The target is a GSU2403 family nucleotidyltransferase fold protein from Actinomycetes; the sequence shown may be one domain of it.

Target sequence: MISPEYVQARAVLLDALEGLGAHRDAVVLVGAQAVYLHAGTADFATAPTTTDADLALIPEMLADEPAVVDAMRKAGFVPGTQPGRWLGSGEIAVDLMAPEALCGGSSKHRSARLQPPHGDTMTARRTLGLEAAVVDNELRVISALDSTDSRSFDIKVAGPGALLVSKVIKVAERREAPHRLKP

Starting binder sequence: DDDDVRRRLKRKLYALLVMAISKAAEALEDDPDESDERFIEAARKFVSSGKPDFESLAALWQHLEENEDVASVASDALPEGREEFVEAYRKARR

Co-folded model of the target and the binder:
């Protein structure tokens, strides 16, 4: 059974993808929604709790116009309190992230420094561990989960290796903890 | 060319993951509970295939989410390997 929250989260992701237009060639879907597309048996019954959508940006593939921030605002998103966090319908977030190896930035700030016209500091967040998604991805169709919503898009979806690397790093960052398993 | 580069980088990525997942599973082999046994079985399938198995992906993903200690062991095995991958990626893009 698909939770109403997840149906809405997918709809908000589709709003962002629609608004991104030509920038869609530069995004890779990562995170839990990407896993669900690959691994049918782990789909809706086992991960009802995630509502955020996660997109890794490949900066060199971004279109020259419009600026990503302008595209997101035109699509009805407002910036959250952190770089790259874009709040859509229902205050559901779409996170735009740039792999650390592919963008600039300051150790003082989480914002990714991207080439013009994408220099607005709210555009995307620098994120550790996403570099593999640039090479380990495949085109997949992502569709609405609401039967009244007919939208679908072909986008890059991170492969298993990229997903596991990003997951391992994300969970480890959350803990900031040493091993509790026997050495 | 770009396709050859992508294939080499993907192989390196999966080799690093095989090592990290193997170390996490090895750390659990002493007196595993039922959840640990499911991870170990998924890890064995992932390691033995020599290529990605989406069923194994789902099992590993779920266990890593539910078992933060296991994720930490895997993460500790990745730091140097991740840097090697990033360096290889940067060289391929120059």
């Amino acid at each position: 059974m698909i939770s109403p929250e997840y149906v809405q989260a997918r709809a908000v992701l589709l709003d962002a993808l629609e608004g991104l237009g030509a920038h869609r060639d530069a995004v890779v879907l990562v995170g839990a929604q990407a896993v669900y597309l690959h691994a049918g048996t782990a789909d809706f019954a086992t991960a009802p709790t995630t509502t955020d959508a996660d997109l890794a940006l490949i900066p060199e593939m971004l279109a020259d116009e419009p600026a990503v921030v302008d595209a997101m605002r035109k699509a009805g998103f407002v910036p959250g309190t952190q770089p790259g966090r874009w709040l859509g319908s229902g205050e559901i977030a779409v996170d735009l992230m740039a792999p650390e190896a592919l963008c600039g930035g300051s150790s003082k700030h989480r914002s990714a420094r991207l080439q013009p016209p994408h220099g607005d500091t709210m555009t995307a967040r620098r994120t550790l561990g996403l570099e593999a998604a640039v090479v380990d991805n495949e085109l997949r169709v992502i569709s609405a989960l609401d039967s009244t919503d007919s939208r679908s898009f072909d986008i890059k979806v991170a492969g298993p290796g990229a997903l596991l690397v990003s997951k391992v790093i994300k969970v480890a960052e959350r803990r900031e903890a040493p091993h509790r398993l026997k050495p | 060319d770009d396709d050859d580069v992508r294939r080499r980088l993907k192989r390196k990525l999966y080799a690093l993951l095989v090592m990290a997942i193997s170390k996490a599973a090895e750390a659990l082999e002493d007196d595993p509970d039922e959840s640990d046994e499911r991870f170990i079985e998924a890890a064995r399938k992932f390691v033995s295939s020599g290529k990605p198995d989406f069923e194994s992906l789902a099992a590993l993903w779920q266990h890593l989410e539910e078992n933060e200690d296991v994720a930490s062991v895997a993460s500790d095995a990745l730091p140097e390997g991740r840097e090697e991958f990033v360096e290889a990626y940067r060289k391929a893009r120059r």

Every structure and every outcome described here comes from a structure prediction model; none has been measured in the laboratory.

## Design 1: Y14D/R93K

The first design changes Tyr14, in the binder's first helix, to aspartate and Arg93, near the end of its fourth helix, to lysine. Together the changes are predicted to be neutral, so the starting design remains the best design so far. In that design, Tyr14 hydrogen-bonds to the target's Asp136 and to the backbone of the target's Gly161, and also packs against Gly161. Asp14 keeps no steady contact with the target. At the other site, Lys93 holds the salt bridge that Arg93 makes with the target's Glu60, but not the packing against it. The retained positive charge may help to limit the cost, though the pair cannot show what either change does alone.

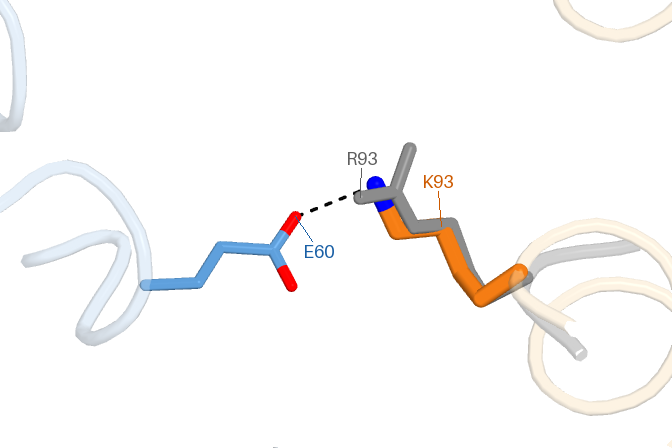
Close-up of R93K, with the old side chain in gray, the new one in orange and the target's Glu60 in blue. The close-ups each come from a single predicted structure, whose polar contacts are dashed; the description keeps to bonds found in a majority of the models.

## Design 2: E65I

Here Glu65, in the binder's third helix, becomes isoleucine. The result is a far poorer predicted binder, and the change is dropped. Glu65 sits between two positively charged target residues, Lys167 and Arg174, forming salt bridges with both and packing against Lys167. The model finds no reliable placement for Ile65. A likely reason is charge: isoleucine is greasy and neutral, so it cannot pair with either basic residue.

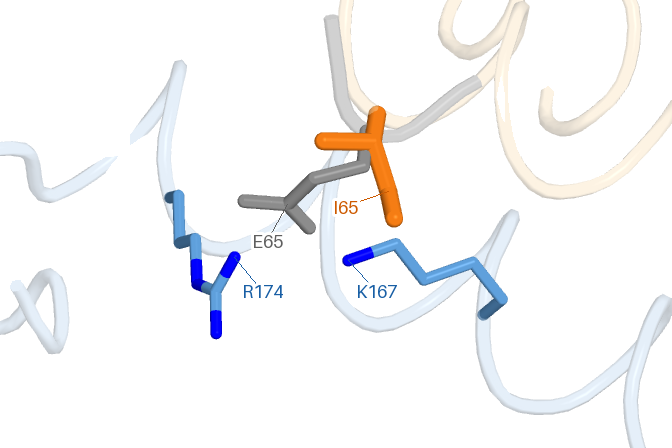
Close-up of E65I beside the target's Lys167 and Arg174.

## Design 3: Y89L

Tyr89, in the fourth helix, is replaced by leucine. Predicted affinity is higher, and this becomes the best design so far. The tyrosine packs against the target's Leu102, Val134 and Val135, whereas Leu89 packs against Glu131 instead. Elsewhere, the binder's Leu78 now reaches the target's Ile169 and its Arg82 forms a salt bridge with Glu131, while Leu13 loses its contact with Val165. The new side chain touches fewer target residues than the old one, so the contacts do not readily explain the gain. What the result does suggest is that an aromatic ring is not needed here.

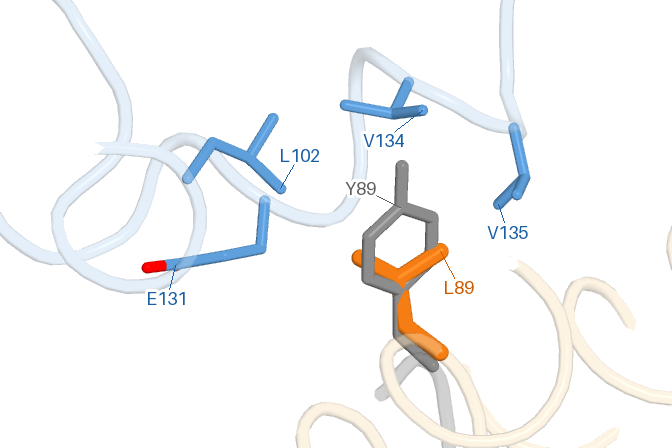
Close-up of Y89L, with the target's Leu102, Glu131, Val134 and Val135.

## Design 4: E65W

Position 65 changes again, this time from glutamate to tryptophan. The change is predicted to be strongly deleterious, and the Leu89 design stays in place. Before the change, Glu65 has its salt bridges to the target's Lys167 and Arg174, and its own backbone also hydrogen-bonds to Arg174. Trp65 still packs against both target residues, but the salt bridges and the backbone hydrogen bond are gone. Contact alone is evidently not enough in the model; the missing negative charge is the probable cause, as it may be for isoleucine.

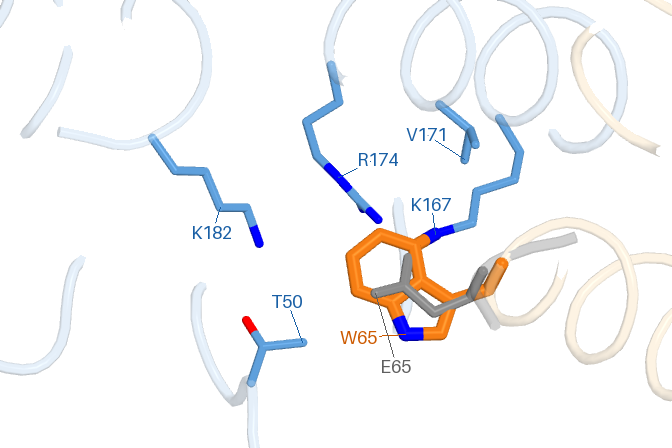
Close-up of E65W, with the target's Thr50, Lys167, Val171, Arg174 and Lys182.

## Design 5: R93K

Arg93 becomes lysine once more, now as a single change and in the Leu89 design. This time it is predicted to impair binding, and arginine is kept. Arg93 packs against the target's Glu60 and Leu102 and forms a salt bridge with Glu60. Lys93 retains only the contact with Leu102. Losing the charge pairing with Glu60 is a plausible reason for the decline. It also fits the first design, where lysine preserves that salt bridge and the outcome is neutral, although that design carries a second change and a different residue at position 89.

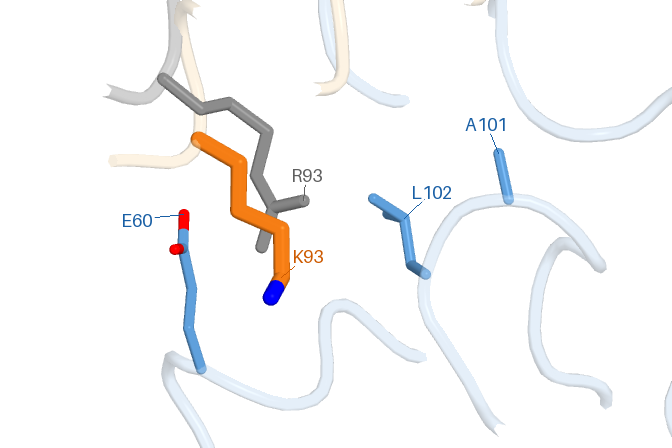
Close-up of R93K in the Leu89 design, with the target's Glu60, Ala101 and Leu102.

## Design 6: W61Q

Trp61, in the third helix, gives way to glutamine. This is a poorer predicted binder, so tryptophan stays. Trp61 covers a broad patch of the target, packing against Gly31, Ala32, Val35, Leu163 and Lys167. Gln61 touches Val35, Leu164 and Lys167 and adds a hydrogen bond to the backbone of Leu163, but it no longer reaches Gly31 or Ala32. The binder's Glu65 also stops packing against Lys167. Glutamine is smaller and more polar, and probably covers this largely greasy patch less well; its new hydrogen bond does not appear to compensate.

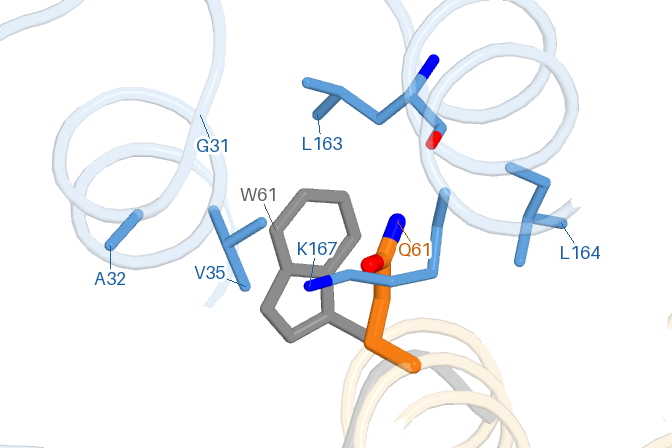
Close-up of W61Q, with the target's Gly31, Ala32, Val35, Leu163, Leu164 and Lys167.

## Design 7: L60K

Next door, Leu60 is changed to lysine. A large predicted loss follows, and the change is not carried forward. Leu60 packs against the target's Leu164, one greasy side chain against another. Lys60 has no position the model can settle on with confidence. The simplest inference is that a charged side chain is a poor partner for Leu164.

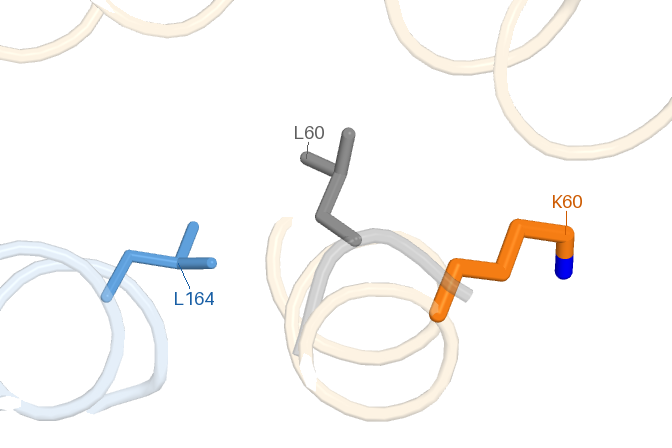
Close-up of L60K facing the target's Leu164.

## Design 8: E65Y

Glu65 is now replaced by tyrosine, which has an aromatic ring but also a polar hydroxyl group. Binding is again predicted to be much weaker, and glutamate remains. Tyr65 packs against the target's Lys167, but both salt bridges and the backbone hydrogen bond to Arg174 disappear. Around it, the binder's Trp61 loses Ala32 and its Glu68 loses Arg175, while Leu13 gains Val165. Isoleucine, tryptophan and tyrosine differ in size and polarity, yet none carries a negative charge, which is the likeliest common reason for their poor showing.

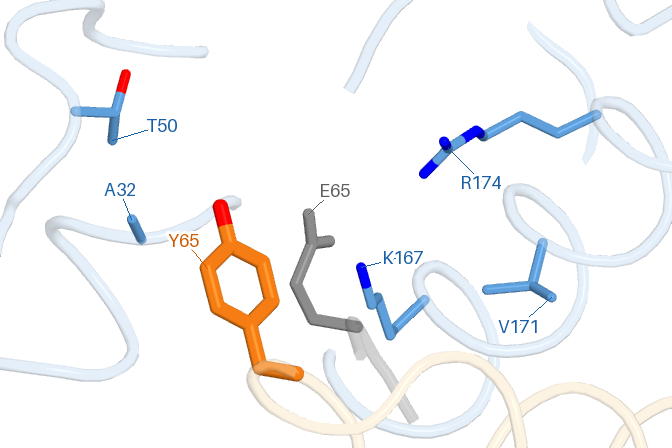
Close-up of E65Y, with the target's Ala32, Thr50, Lys167, Val171 and Arg174.

## Design 9: L57E/L78V

Two leucines change together: Leu57, in the third helix, to glutamate, and Leu78, in the fourth, to valine. The pair is predicted to be strongly deleterious, and neither change is kept. Leu57 packs against the target's His38, Pro160, Leu163 and Leu164, while Leu78 packs against Val168 and Ile169. Neither replacement is placed with confidence. Putting a charged glutamate among mostly greasy neighbors is a reasonable suspect, but the design cannot separate its effect from that of the shorter valine.

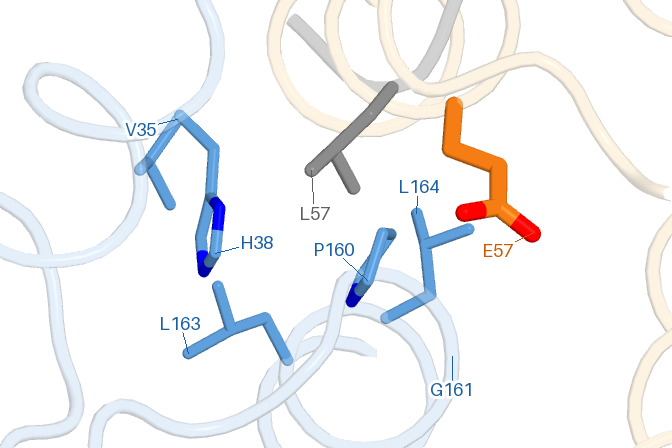
Close-up of L57E, with the target's Val35, His38, Pro160, Gly161, Leu163 and Leu164.

## Design 10: E68F

Glu68, in the fourth helix, becomes phenylalanine. The outcome is a far poorer predicted binder, and the change is set aside. Glu68 packs against the target's Val171 and Arg175 and forms a salt bridge with Arg174. Phe68 packs against all three, but without a charge to offer. In addition, the binder's Glu65 loses both its salt bridge and its backbone hydrogen bond to Arg174. This disturbance of Glu65 may account for much of the loss, since changes at position 65 itself are so costly.

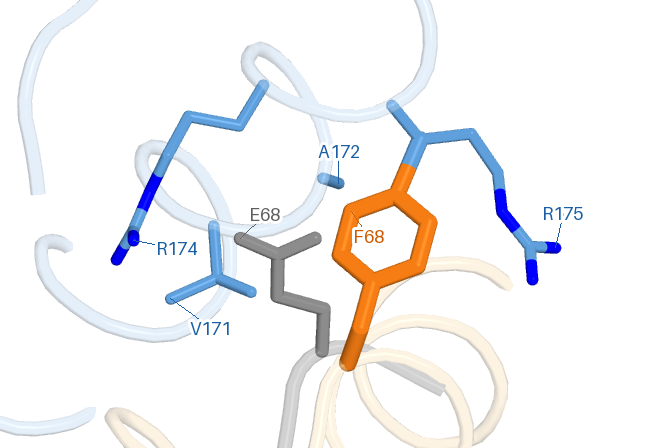
Close-up of E68F, with the target's Val171, Ala172, Arg174 and Arg175.

## Design 11: S75K/R82Y

Two fourth-helix residues change here, Ser75 to lysine and Arg82 to tyrosine. The pair is predicted to be beneficial, and both changes join Leu89 in the new best design so far. Ser75 lies only at the edge of the target's Val168 and Ala172, whereas Lys75 packs against both. Arg82 packs against Leu128 and forms a salt bridge with Glu131. Tyr82 exchanges these for packing against Gly129, Glu131, Val165 and Ile169, plus a hydrogen bond to Glu131. The binder's Lys10 also gains contacts with Val135 and Asp136. Broader contact from the two larger or aromatic side chains may explain the gain, but the contribution of each is unknown.

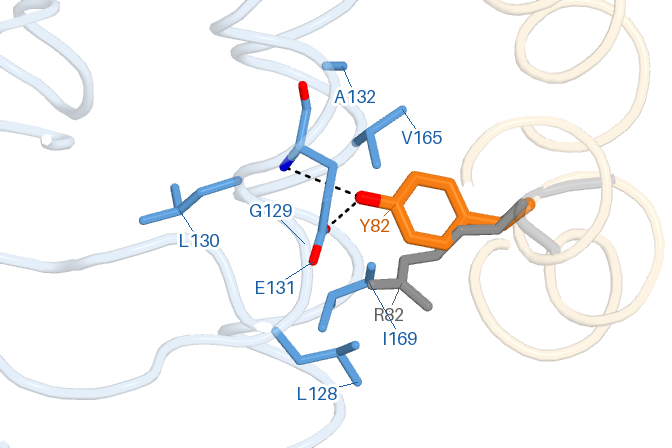
Close-up of R82Y, with the target's Leu128, Gly129, Leu130, Glu131, Ala132, Val165 and Ile169.

## Design 12: L9V/A58V

Leu9, in the first helix, and Ala58, in the third, both become valine. Predicted affinity is lower, so the previous design stands. Val9 still packs against the target's Val135, and Val58, like Ala58, only skirts Val35 and Ala39. The visible losses lie elsewhere: the binder's Asp69 gives up its salt bridge with Arg175, Ser72 its hydrogen bond to the same residue, and Lys75 its packing against Val168. These losses may contribute, but the contacts do not show how the changes cause them or which valine matters.

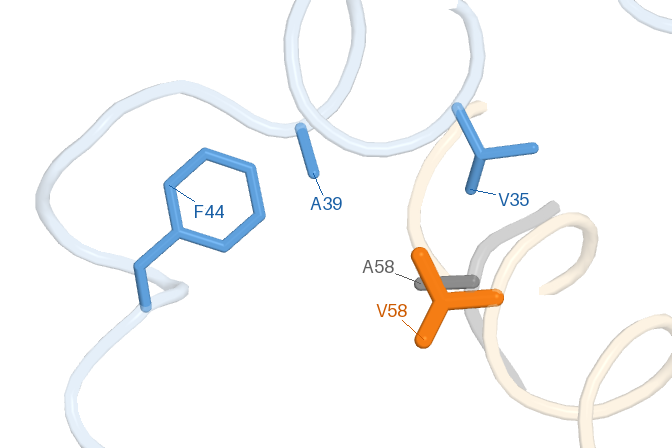
Close-up of A58V, with the target's Val35, Ala39 and Phe44.

## Design 13: F54A

Phe54, in the third helix, is cut back to alanine. The smaller residue gives a better predicted binder, and it is carried forward with Leu89, Lys75 and Tyr82. Phe54 packs against the target's His38; Ala54 packs against Ala39 instead. Several other contacts vanish: Lys10 with Asp136, Leu57 with Leu163, and Lys75 with Val168. On this evidence the interface shrinks rather than grows, so the contacts leave the gain unexplained.

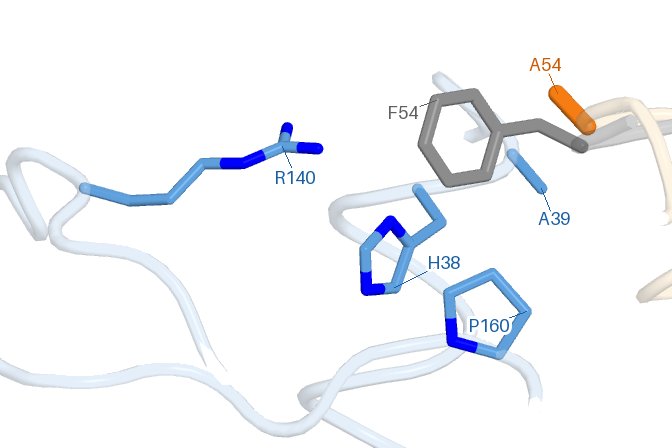
Close-up of F54A, with the target's His38, Ala39, Arg140 and Pro160.

## Design 14: E68P

Glu68 is altered again, now to proline. The change is predicted to be neutral, and glutamate is retained. Pro68 keeps the packing against the target's Val171 and Arg175 but loses the salt bridge with Arg174. Elsewhere, Lys10 packs against Asp136 and Ala58 against Phe44. Losing Glu68's charge is therefore tolerated in this setting. Unlike phenylalanine, proline is not seen to cost Glu65 its salt bridge with Arg174, which may be why the two replacements fare so differently.

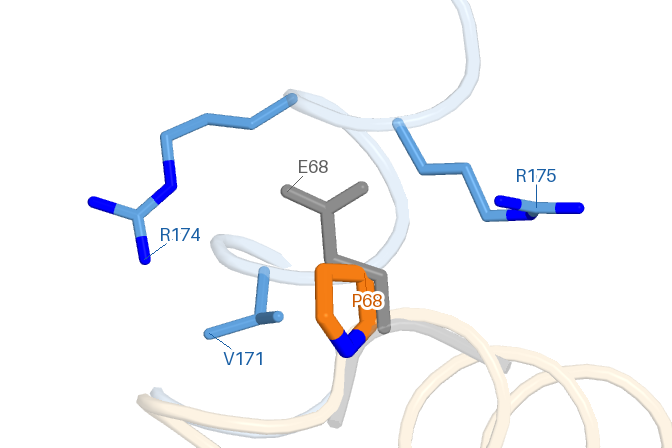
Close-up of E68P, with the target's Val171, Arg174 and Arg175.

## Design 15: Q62I

Gln62, in the third helix, becomes isoleucine, with no meaningful predicted effect. The best design so far is unchanged. Gln62 has no steady contact with the target, while Ile62 packs against Phe44. The backbone of Glu65 also regains a hydrogen bond to Arg174. A greasy contact at this spot seems to add little, perhaps because it involves just one target residue.

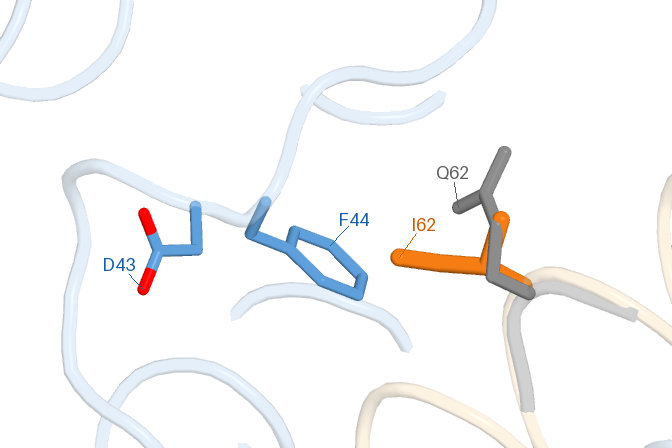
Close-up of Q62I, with the target's Asp43 and Phe44.

## Design 16: D4E

Asp4, near the start of the first helix, is changed to glutamate. Predicted binding is essentially the same, and aspartate stays. Neither side chain has a steady contact with the target. Tyr82 gains a hydrogen bond to the backbone of Glu131, with no clear benefit. The change keeps the negative charge and only lengthens the side chain, so a neutral result is unsurprising away from the interface.

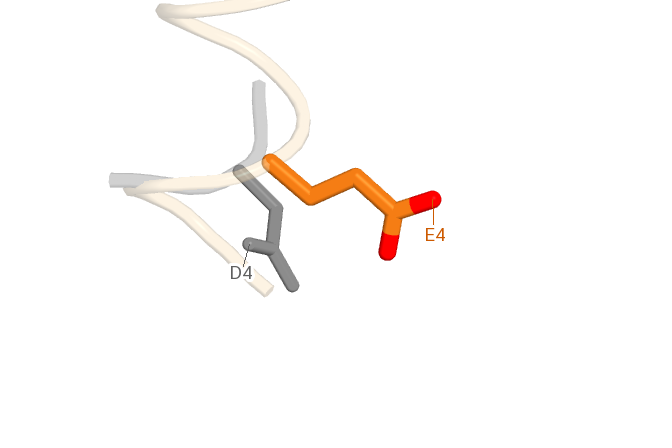
Close-up of D4E, where no target residue is close enough to be drawn.

## The final design

The overall best is the design carrying F54A, S75K, R82Y and Y89L. It is a far better predicted binder than the starting design.

Final binder sequence: DDDDVRRRLKRKLYALLVMAISKAAEALEDDPDESDERFIEAARKFVSSGKPDAESLAALWQHLEENEDVASVAKDALPEGYEEFVEALRKARR

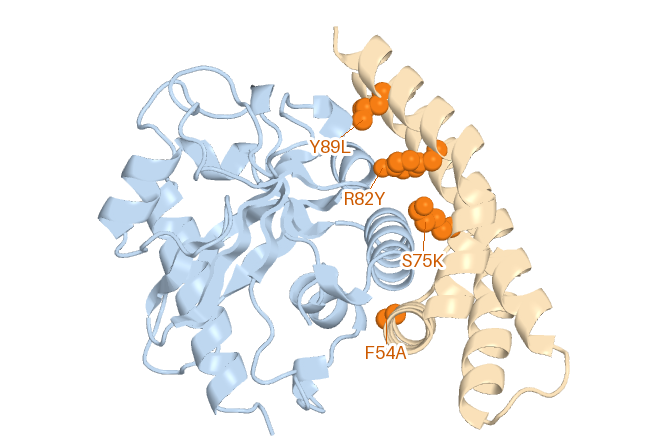
The whole final complex, with the target in pale blue, the binder in pale orange and the side chains that differ from the start as orange spheres.

## What this target wants from a binder

The predictions favor a negative charge at binder position 65, facing the target's Lys167 and Arg174. Three uncharged replacements all bring large predicted losses, even when they keep some packing. Nearby, position 68 accepts glutamate or proline but not phenylalanine, so bulky aromatics are best avoided there.

The third helix also needs greasy side chains. Leucine at position 60 suits the target's Leu164, and lysine does not. Tryptophan at position 61 is favored over glutamine for covering the patch around Ala32 and Val35. Leucine at position 57 probably matters too, though its replacement was tried only alongside a change at position 78. Size is not always an advantage: alanine is preferred to phenylalanine at position 54.

Along the fourth helix, leucine is favored over tyrosine at position 89. Lysine at 75 and tyrosine at 82 are favored as a pair, with their separate merits unresolved. Arginine at 93 is the safer choice opposite the target's Glu60, since lysine is predicted to be worse when tested alone. Positions 4 and 62 tolerate the changes tried and offer little to gain from them. The broad lesson is to match charge to the target's basic residues, keep greasy side chains on its greasy patch, and not assume that more contacts mean better predicted binding.